Designing a nanobody against acylphosphatase

This site on acylphosphatase poses a problem of polar recognition. Acidic side chains on a helix lie beside an exposed strand that mixes charged and hydrophobic residues, and a binder must compensate for the water it strips from charges and backbone groups alike. All structures and binding effects described here are computed, and none comes from a laboratory measurement.

Target sequence: MTIKTIQIVVTGQVQGVGFRFSTYQKATKIKLTGYVKNLSTGQVEIVTQGSEEQIKELLQWLDDGGPRSAHIERYHVTDYTKDTVFSRFAVTY

Starting nanobody: EVQLVESGGGVVQPGGSLRLSCAASGFTVSDAALYWYRQAAGIERELIASINSDGDTYYVDSVKGRFTISRDNSENTMYLQMNSLRAEDTGLYYCAALVRPSPSLIQKYWGQGTLVTVSS

This is the structural model for those sequences.
């Protein structure tokens, strides 16, 4: 089992709409670890760690627009290069 | 290249019906979240209906029971059936899709809009 860590930056109407909590719920159900946090730009950062299949499941949820209360205009995925091990998925500030 | 082209707008009397089409190219409609937005004069564009890749639908309260979003995968086209039209339904109707143009990016694409006018 290969564990990957990625960063996802989400652009749209995604702050103040329950997006972070919904992401936490979805990631926890998939058993991904990492965090979700609001950025000062109005974007949301998701850093998530898990198997390729677990990550694909989260990305498919975002591809379907995430929660109904949010309006995703785009997101961008990059590799997360720090050697951090995440033991849970957290909403951070 | 991703493109969305709306059609089916026009002038209709109150109580009438219209069906809007959104022809998609550059992606498969069954793989994307799809949306209809409406923009009345002087107002920001508002989401009115959506259908996700699993076929789950959403409607705002003002159109629920009157409008139906659907898709035809064989024609790669999304539709909005609008029944019991009212004057407040007048506006530009846009289709939109969340599409993955590359492995690292998803992006919303928009059509040009089609005008619906409800007047006697």
């Amino acid at each position: 089992m290969t564990i990957k860590t990625i960063q996802i930056v989400v652009t749209g109407q995604v702050q103040g709409v329950g997006f972070r909590f919904s992401t936490y719920q979805k990631a926890t159900k998939i058993k991904l670890t990492g965090y979700v946090k609001n950025l000062s730009t109005g974007q949301v950062e998701i850093v998530t760690q898990g198997s390729e299949e677990q990550i694909k499941e989260l990305l498919q949820w975002l591809d379907d627009g995430g929660p109904r209360s949010a309006h995703i205009e785009r997101y961008h995925v990059t590799d997360y290069t720090k050697d951090t091990v995440f033991s849970r998925f957290a909403v951070t500030y | 290249e991703v493109q969305l082209v709306e059609s089916g707008g026009g002038v209709v009397q109150p109580g009438g019906s219209l069906r809007l089409s959104c022809a998609a190219s550059g992606f498969t409609v069954s793989d994307a979240a799809l949306y209809w937005y409406r923009q009345a004069a002087g107002i920001e564009r508002e989401l009115i209906a959506s259908i996700n890749s699993d076929g789950d639908t959403y409607y705002v309260d003002s159109v629920k029971g009157r409008f139906t979003i659907s898709r035809d995968n064989s024609e790669n086209t999304m539709y909005l059936q609008m029944n019991s039209l009212r004057a407040e339904d007048t506006g530009l109707y846009y289709c939109a899709a969340l599409v993955r143009p590359s492995p690292s990016l998803i992006q919303k694409y928009w059509g040009q809009g089609t005008l619906v006018t409800v007047s006697s």

Residues are numbered sequentially along each chain, not by an antibody scheme. In the starting model, the binder's CDR2 loop meets target D64 and R68, while CDR3 runs along the target strand from I72 to V77 and reaches D63 on the helix. Each variant is made from, and compared with, the parent, meaning the best design so far.

1. R100P, in CDR3, is expected to reduce affinity greatly. The arginine forms a salt bridge with target D63 and a hydrogen bond with Y75. Proline can make neither and also constrains the backbone, which may explain why the variant cannot be placed reliably on the target. The starting design remains the parent.

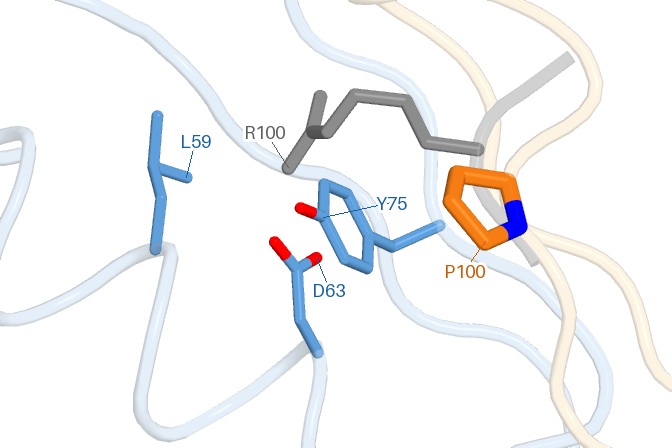
R100P beside target L59, D63 and Y75, with the old side chain gray, the new one orange and target residues blue. The close-ups each come from a single predicted structure, whose polar contacts are dashed; only those that persist from model to model count as bonds in the text.

2. S50R, S53I and Y58I in CDR2, with S104A in CDR3, come out behind in the prediction and are dropped. In the parent, S53 hydrogen-bonds to target D64, Y58 rests against target R68, which S50 only grazes, and S104 pairs with the backbone of target V77. The variant's binding geometry is uncertain, and no single substitution can be blamed.

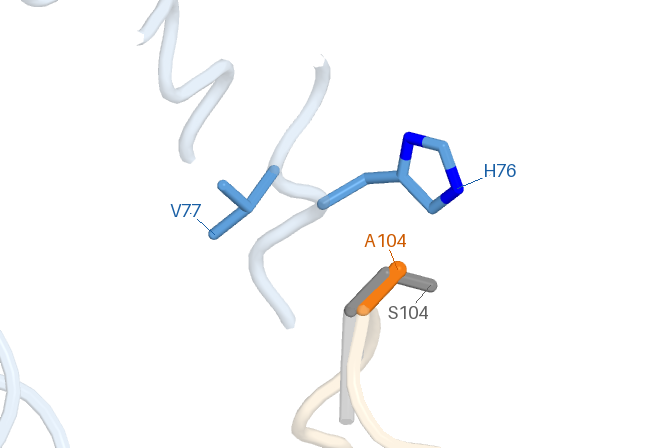
S104A with target H76 and V77.

3. With N52I in CDR2, the nanobody is predicted to bind much more tightly. Both side chains lie against target D64, where isoleucine may offer a better fit. Elsewhere, binder D54 no longer sits near the like charge of D64, plausibly easing repulsion, and binder L105 loses contact with target R74. This variant becomes the parent.

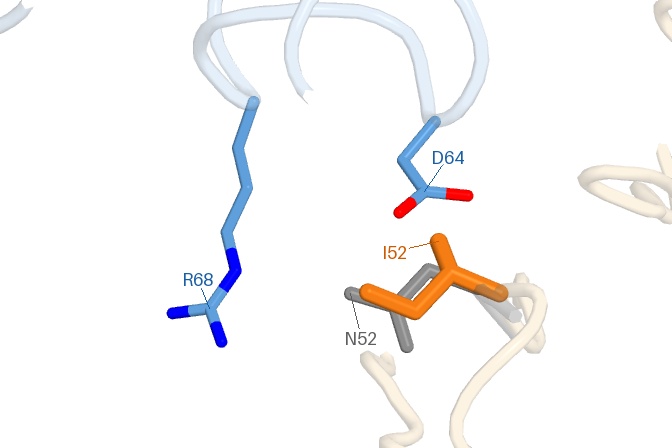
N52I with target D64 and R68.

4. S53N, in CDR2, falls far behind in the prediction and is not kept. Serine hydrogen-bonds to target Q60 and D64, with a backbone hydrogen bond to D64 as well. Asparagine retains only a side-chain bond to D64, suggesting that its longer amide fits this network less well than a hydroxyl.

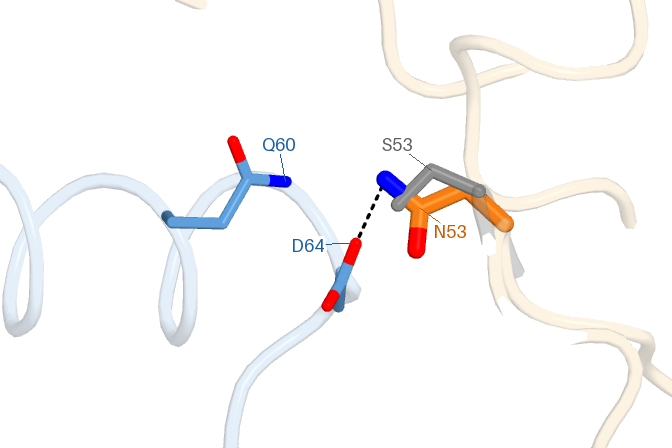
S53N with target Q60 and D64.

5. Combining T57V in CDR2 with R100L, S104G and L105F in CDR3 is expected to reduce affinity sharply, so the parent stands. In that parent, T57 skims target R68, while S104 and L105 meet target V77 and H76. No dependable complex emerges for the variant. Leucine cannot reproduce the arginine's bonds to target D63 and Y75, one possible cause among several.

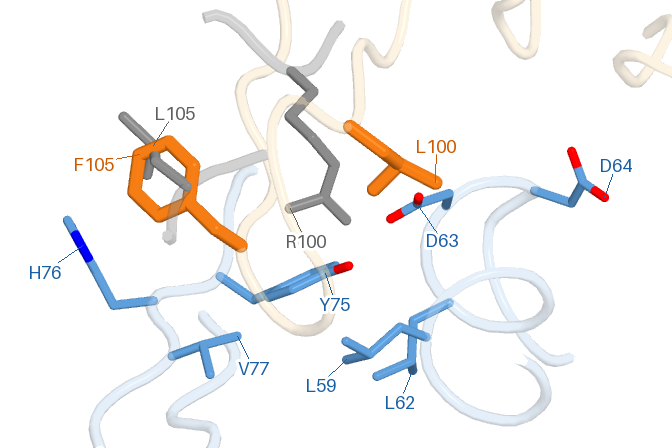
L105F and R100L overlaid on the parent's pose, near target D63, Y75, H76 and V77.

6. I106V, in CDR3, comes out ahead in the prediction and is carried forward. Valine keeps the backbone hydrogen bond and packing with target Y75 but gives up isoleucine's contacts with D63 and R74. Binder K108 gains a salt bridge to target E73, so the smaller side chain may let the loop settle more favorably along the strand.

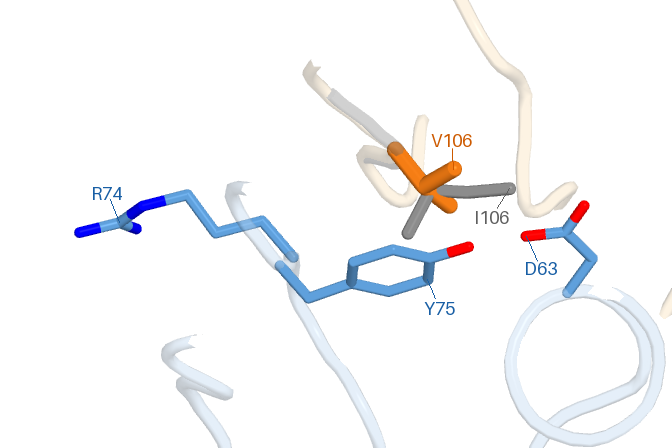
I106V with target D63, R74 and Y75.

7. The R100Y variant is predicted to bind far more weakly and is discarded. Its position on the target is unresolved. Tyrosine can donate a hydrogen bond but cannot form a salt bridge with target D63. Taken with R100P, this suggests that arginine's charge and reach matter, beyond any backbone effect of proline.

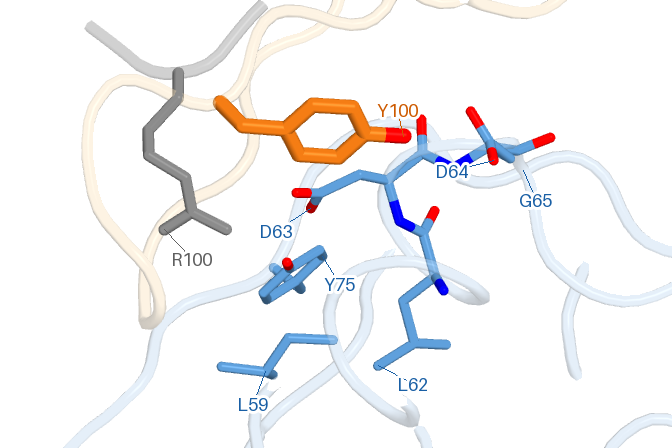
R100Y overlaid on the parent's pose, near target L59, D63, D64 and Y75.

8. Y58Q in CDR2, together with R100W, S104Y and V106W in CDR3, comes out far behind in the prediction, leaving the parent unchanged. The model offers no trustworthy arrangement of the partners. The charge that pairs with target D63 is gone, as is the ring against R68, and the new aromatics may crowd the backbone pairing with target Y75 and V77.

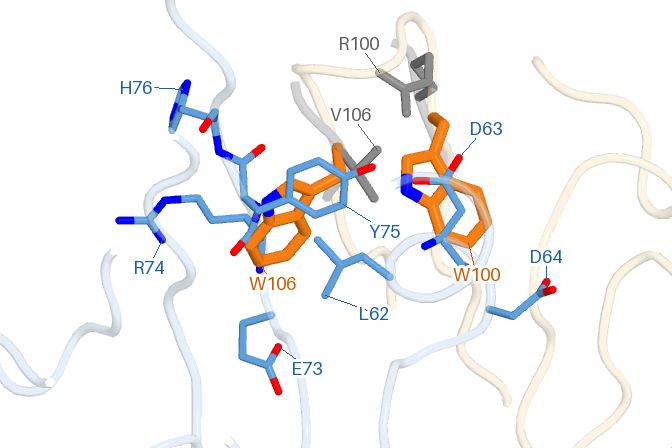
V106W and R100W overlaid on the parent's pose, near target D63, R74 and Y75.

9. A large loss of affinity is expected from R100S, L105V, V106H and K108N, all in CDR3, and none is kept. V105 still touches target H76, and H106 adds hydrogen bonds to target D63 and Y75. However, S100 has no lasting contact, and N108 loses lysine's salt bridge to target E73 and its bond to the I72 backbone. The new hydrogen bonds apparently cannot make up for the lost charge pairs.

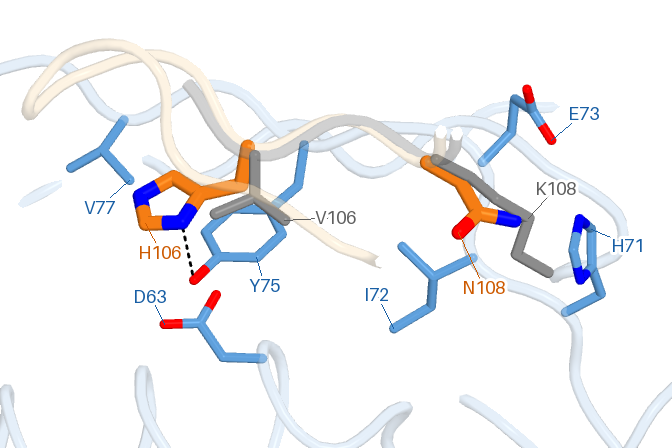
V106H and K108N with target D63, I72, E73 and Y75.

10. L98I, in CDR3, is expected to reduce affinity greatly and is set aside. Leucine lies against hydrophobic target I72, whereas isoleucine meets charged D63 instead, and binder K108 loses its salt bridge with target E73. Moving a branch in the side chain seems enough to spoil the fit, even at constant size.

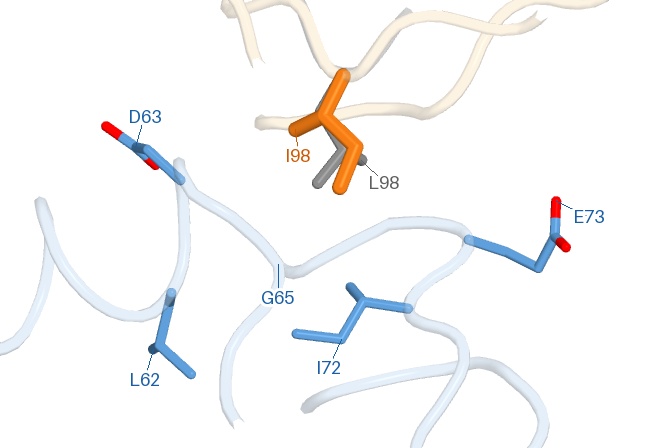
L98I with target D63, I72 and E73.

11. L98Y gives a nanobody predicted to bind much more weakly, so leucine stays. The larger, more polar tyrosine may not fit where leucine meets target I72, although there is no reliable model of the complex to confirm this.

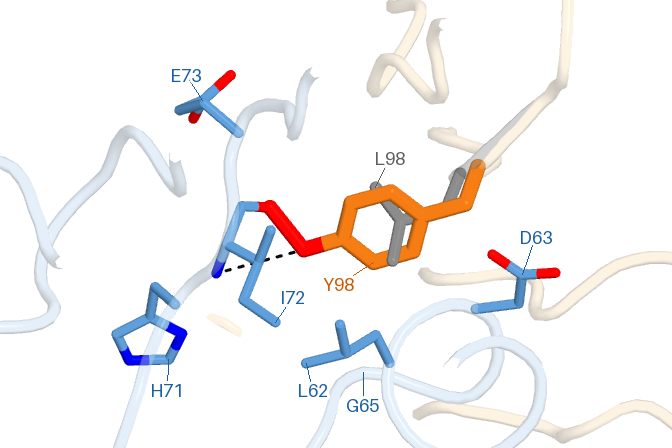
L98Y with target D63, H71 and I72.

12. S53R in CDR2, with L98I, R100T and V106I in CDR3, lands far behind the parent in the prediction and is dropped. No clear binding mode is found. The substitutions remove the hydroxyl that bonds to target Q60 and D64, the leucine against I72 and the charge paired with D63, and they reverse the earlier change beside Y75. Their effects cannot be separated here.

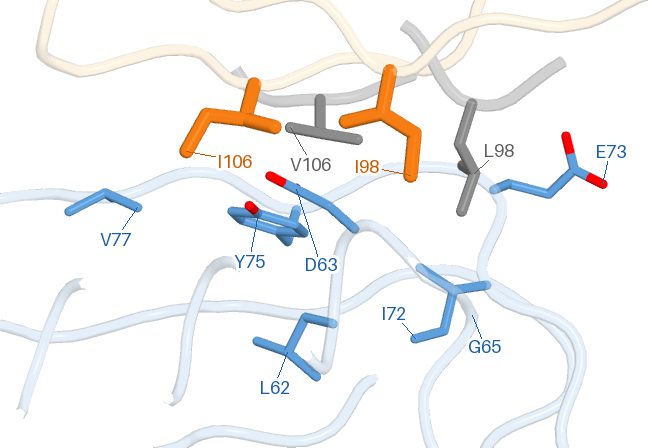
V106I and L98I with target D63, I72, E73 and Y75.

13. S53T and D54S in CDR2, with P101L and S104F in CDR3, are expected to enhance affinity, and all pass into the new parent. T53 preserves serine's hydrogen bonds to target Q60 and D64 and adds packing against D64. F104 likewise keeps the backbone bond to target V77 while adding nonpolar contact there. Binder positions 54 and 101 make no persistent contact before or after, though D54S removes a negative charge from a loop facing an acidic surface. The credit belongs to the set as a whole.

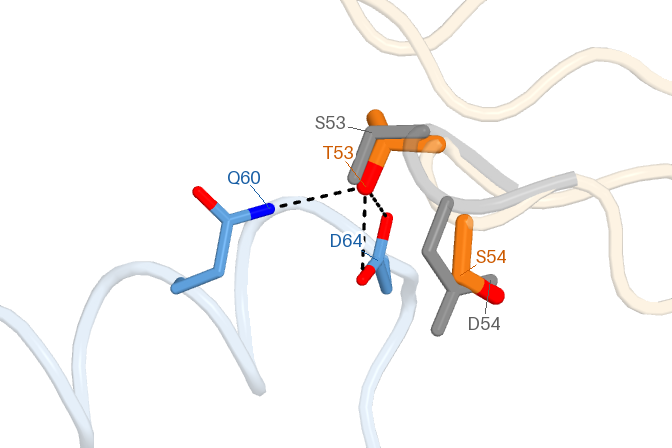
S53T and D54S with target Q60 and D64.

14. With I52Y in CDR2, the design is predicted to bind more weakly, and isoleucine is retained. Both residues sit against target D64, so the contacts do not explain the difference.

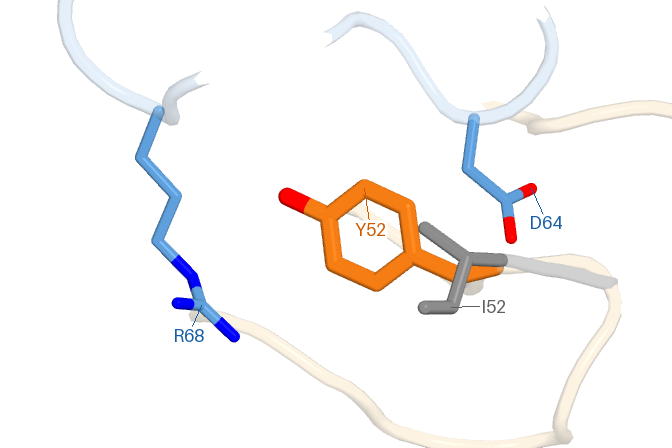
I52Y with target D64 and R68.

15. T53D, in CDR2, comes out behind in the prediction and is not adopted. Threonine's hydrogen bonds to target Q60 and D64 give way to glancing contact. Aspartate lacks the hydroxyl donor, and its negative charge is probably unwelcome beside D64.

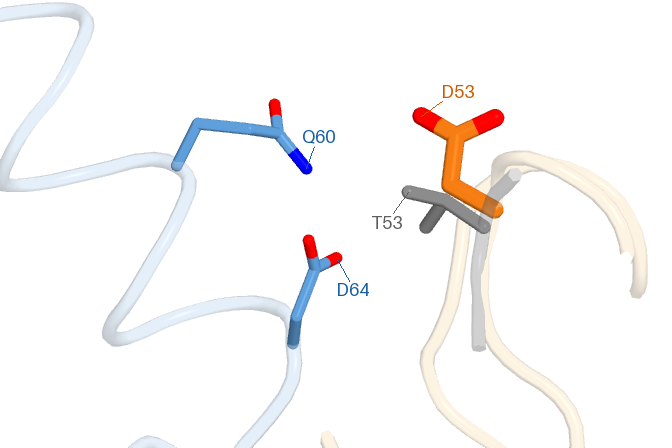
T53D with target Q60 and D64.

16. Y35R, in CDR1, is expected to reduce affinity sharply, so tyrosine stays. Tyrosine only brushes target D64 and G65. Arginine extends such faint contact to target A70 and H71 without forming a salt bridge, while binder W110 loses its hydrogen bond to target E73. The tyrosine may help indirectly, by supporting neighboring binder residues.

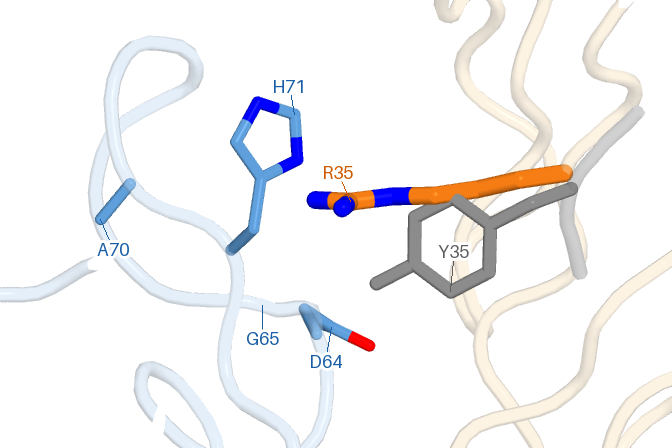
Y35R with target D64, G65, A70 and H71.

17. The variant carrying Y35L in CDR1, I52R and Y58Q in CDR2, and Q107Y in CDR3 is predicted to bind far more weakly and is discarded. Q58 adds a hydrogen bond to target R68, and Y107 maintains contact with target R74. R52 still meets target D64 but brings a positive charge near R68, while L35 makes no sustained contact. Binder framework residues Y37 and W110 lose their hydrogen bonds to target H71 and E73. Repulsion and these lost bonds may both contribute.

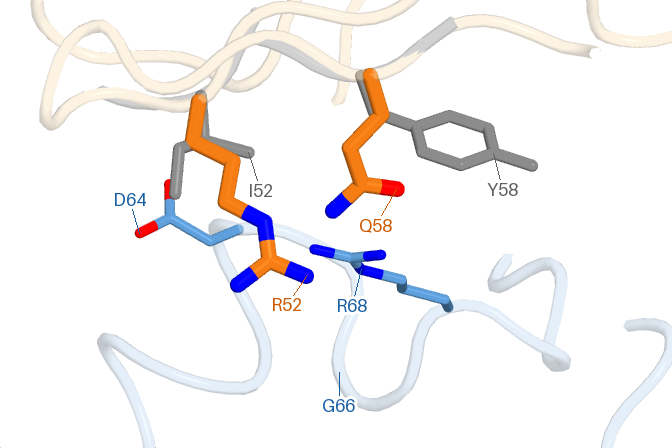
I52R and Y58Q with target D64, G66 and R68.

The best design overall is variant 13, which carries N52I, S53T, D54S, P101L, S104F and I106V. It is predicted to bind much more tightly than the starting nanobody, and its interface is modelled with confidence.

Final nanobody: EVQLVESGGGVVQPGGSLRLSCAASGFTVSDAALYWYRQAAGIERELIASIITSGDTYYVDSVKGRFTISRDNSENTMYLQMNSLRAEDTGLYYCAALVRLSPFLVQKYWGQGTLVTVSS

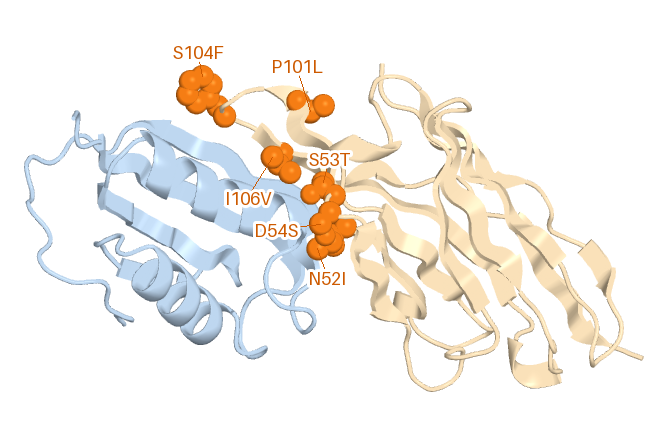
The final complex, with the target pale blue, the binder pale orange and side chains that differ from the start shown as orange spheres.

Against this target, the predictions favor a CDR3 whose backbone pairs with target V77, Y75 and E73 through binder positions 104, 106 and 108. Valine is preferred to isoleucine at 106, while phenylalanine at 104 and lysine at 108 are supported only by combined substitutions. The clearest preferences in this loop are arginine at 100, bonding to target D63 and Y75, and leucine at 98, fitting against target I72.

Facing the helix, the predictions favor isoleucine at binder position 52 and a small hydroxyl side chain, serine or threonine, at 53 to engage target Q60 and D64. Binder Y58, Y37 and W110 extend the interface to target R68, H71 and E73, and binder Y35 is best retained. The models argue against replacing R100, reshaping L98, putting an amide or acid at 53, or bringing like charges close to target D64 or R68.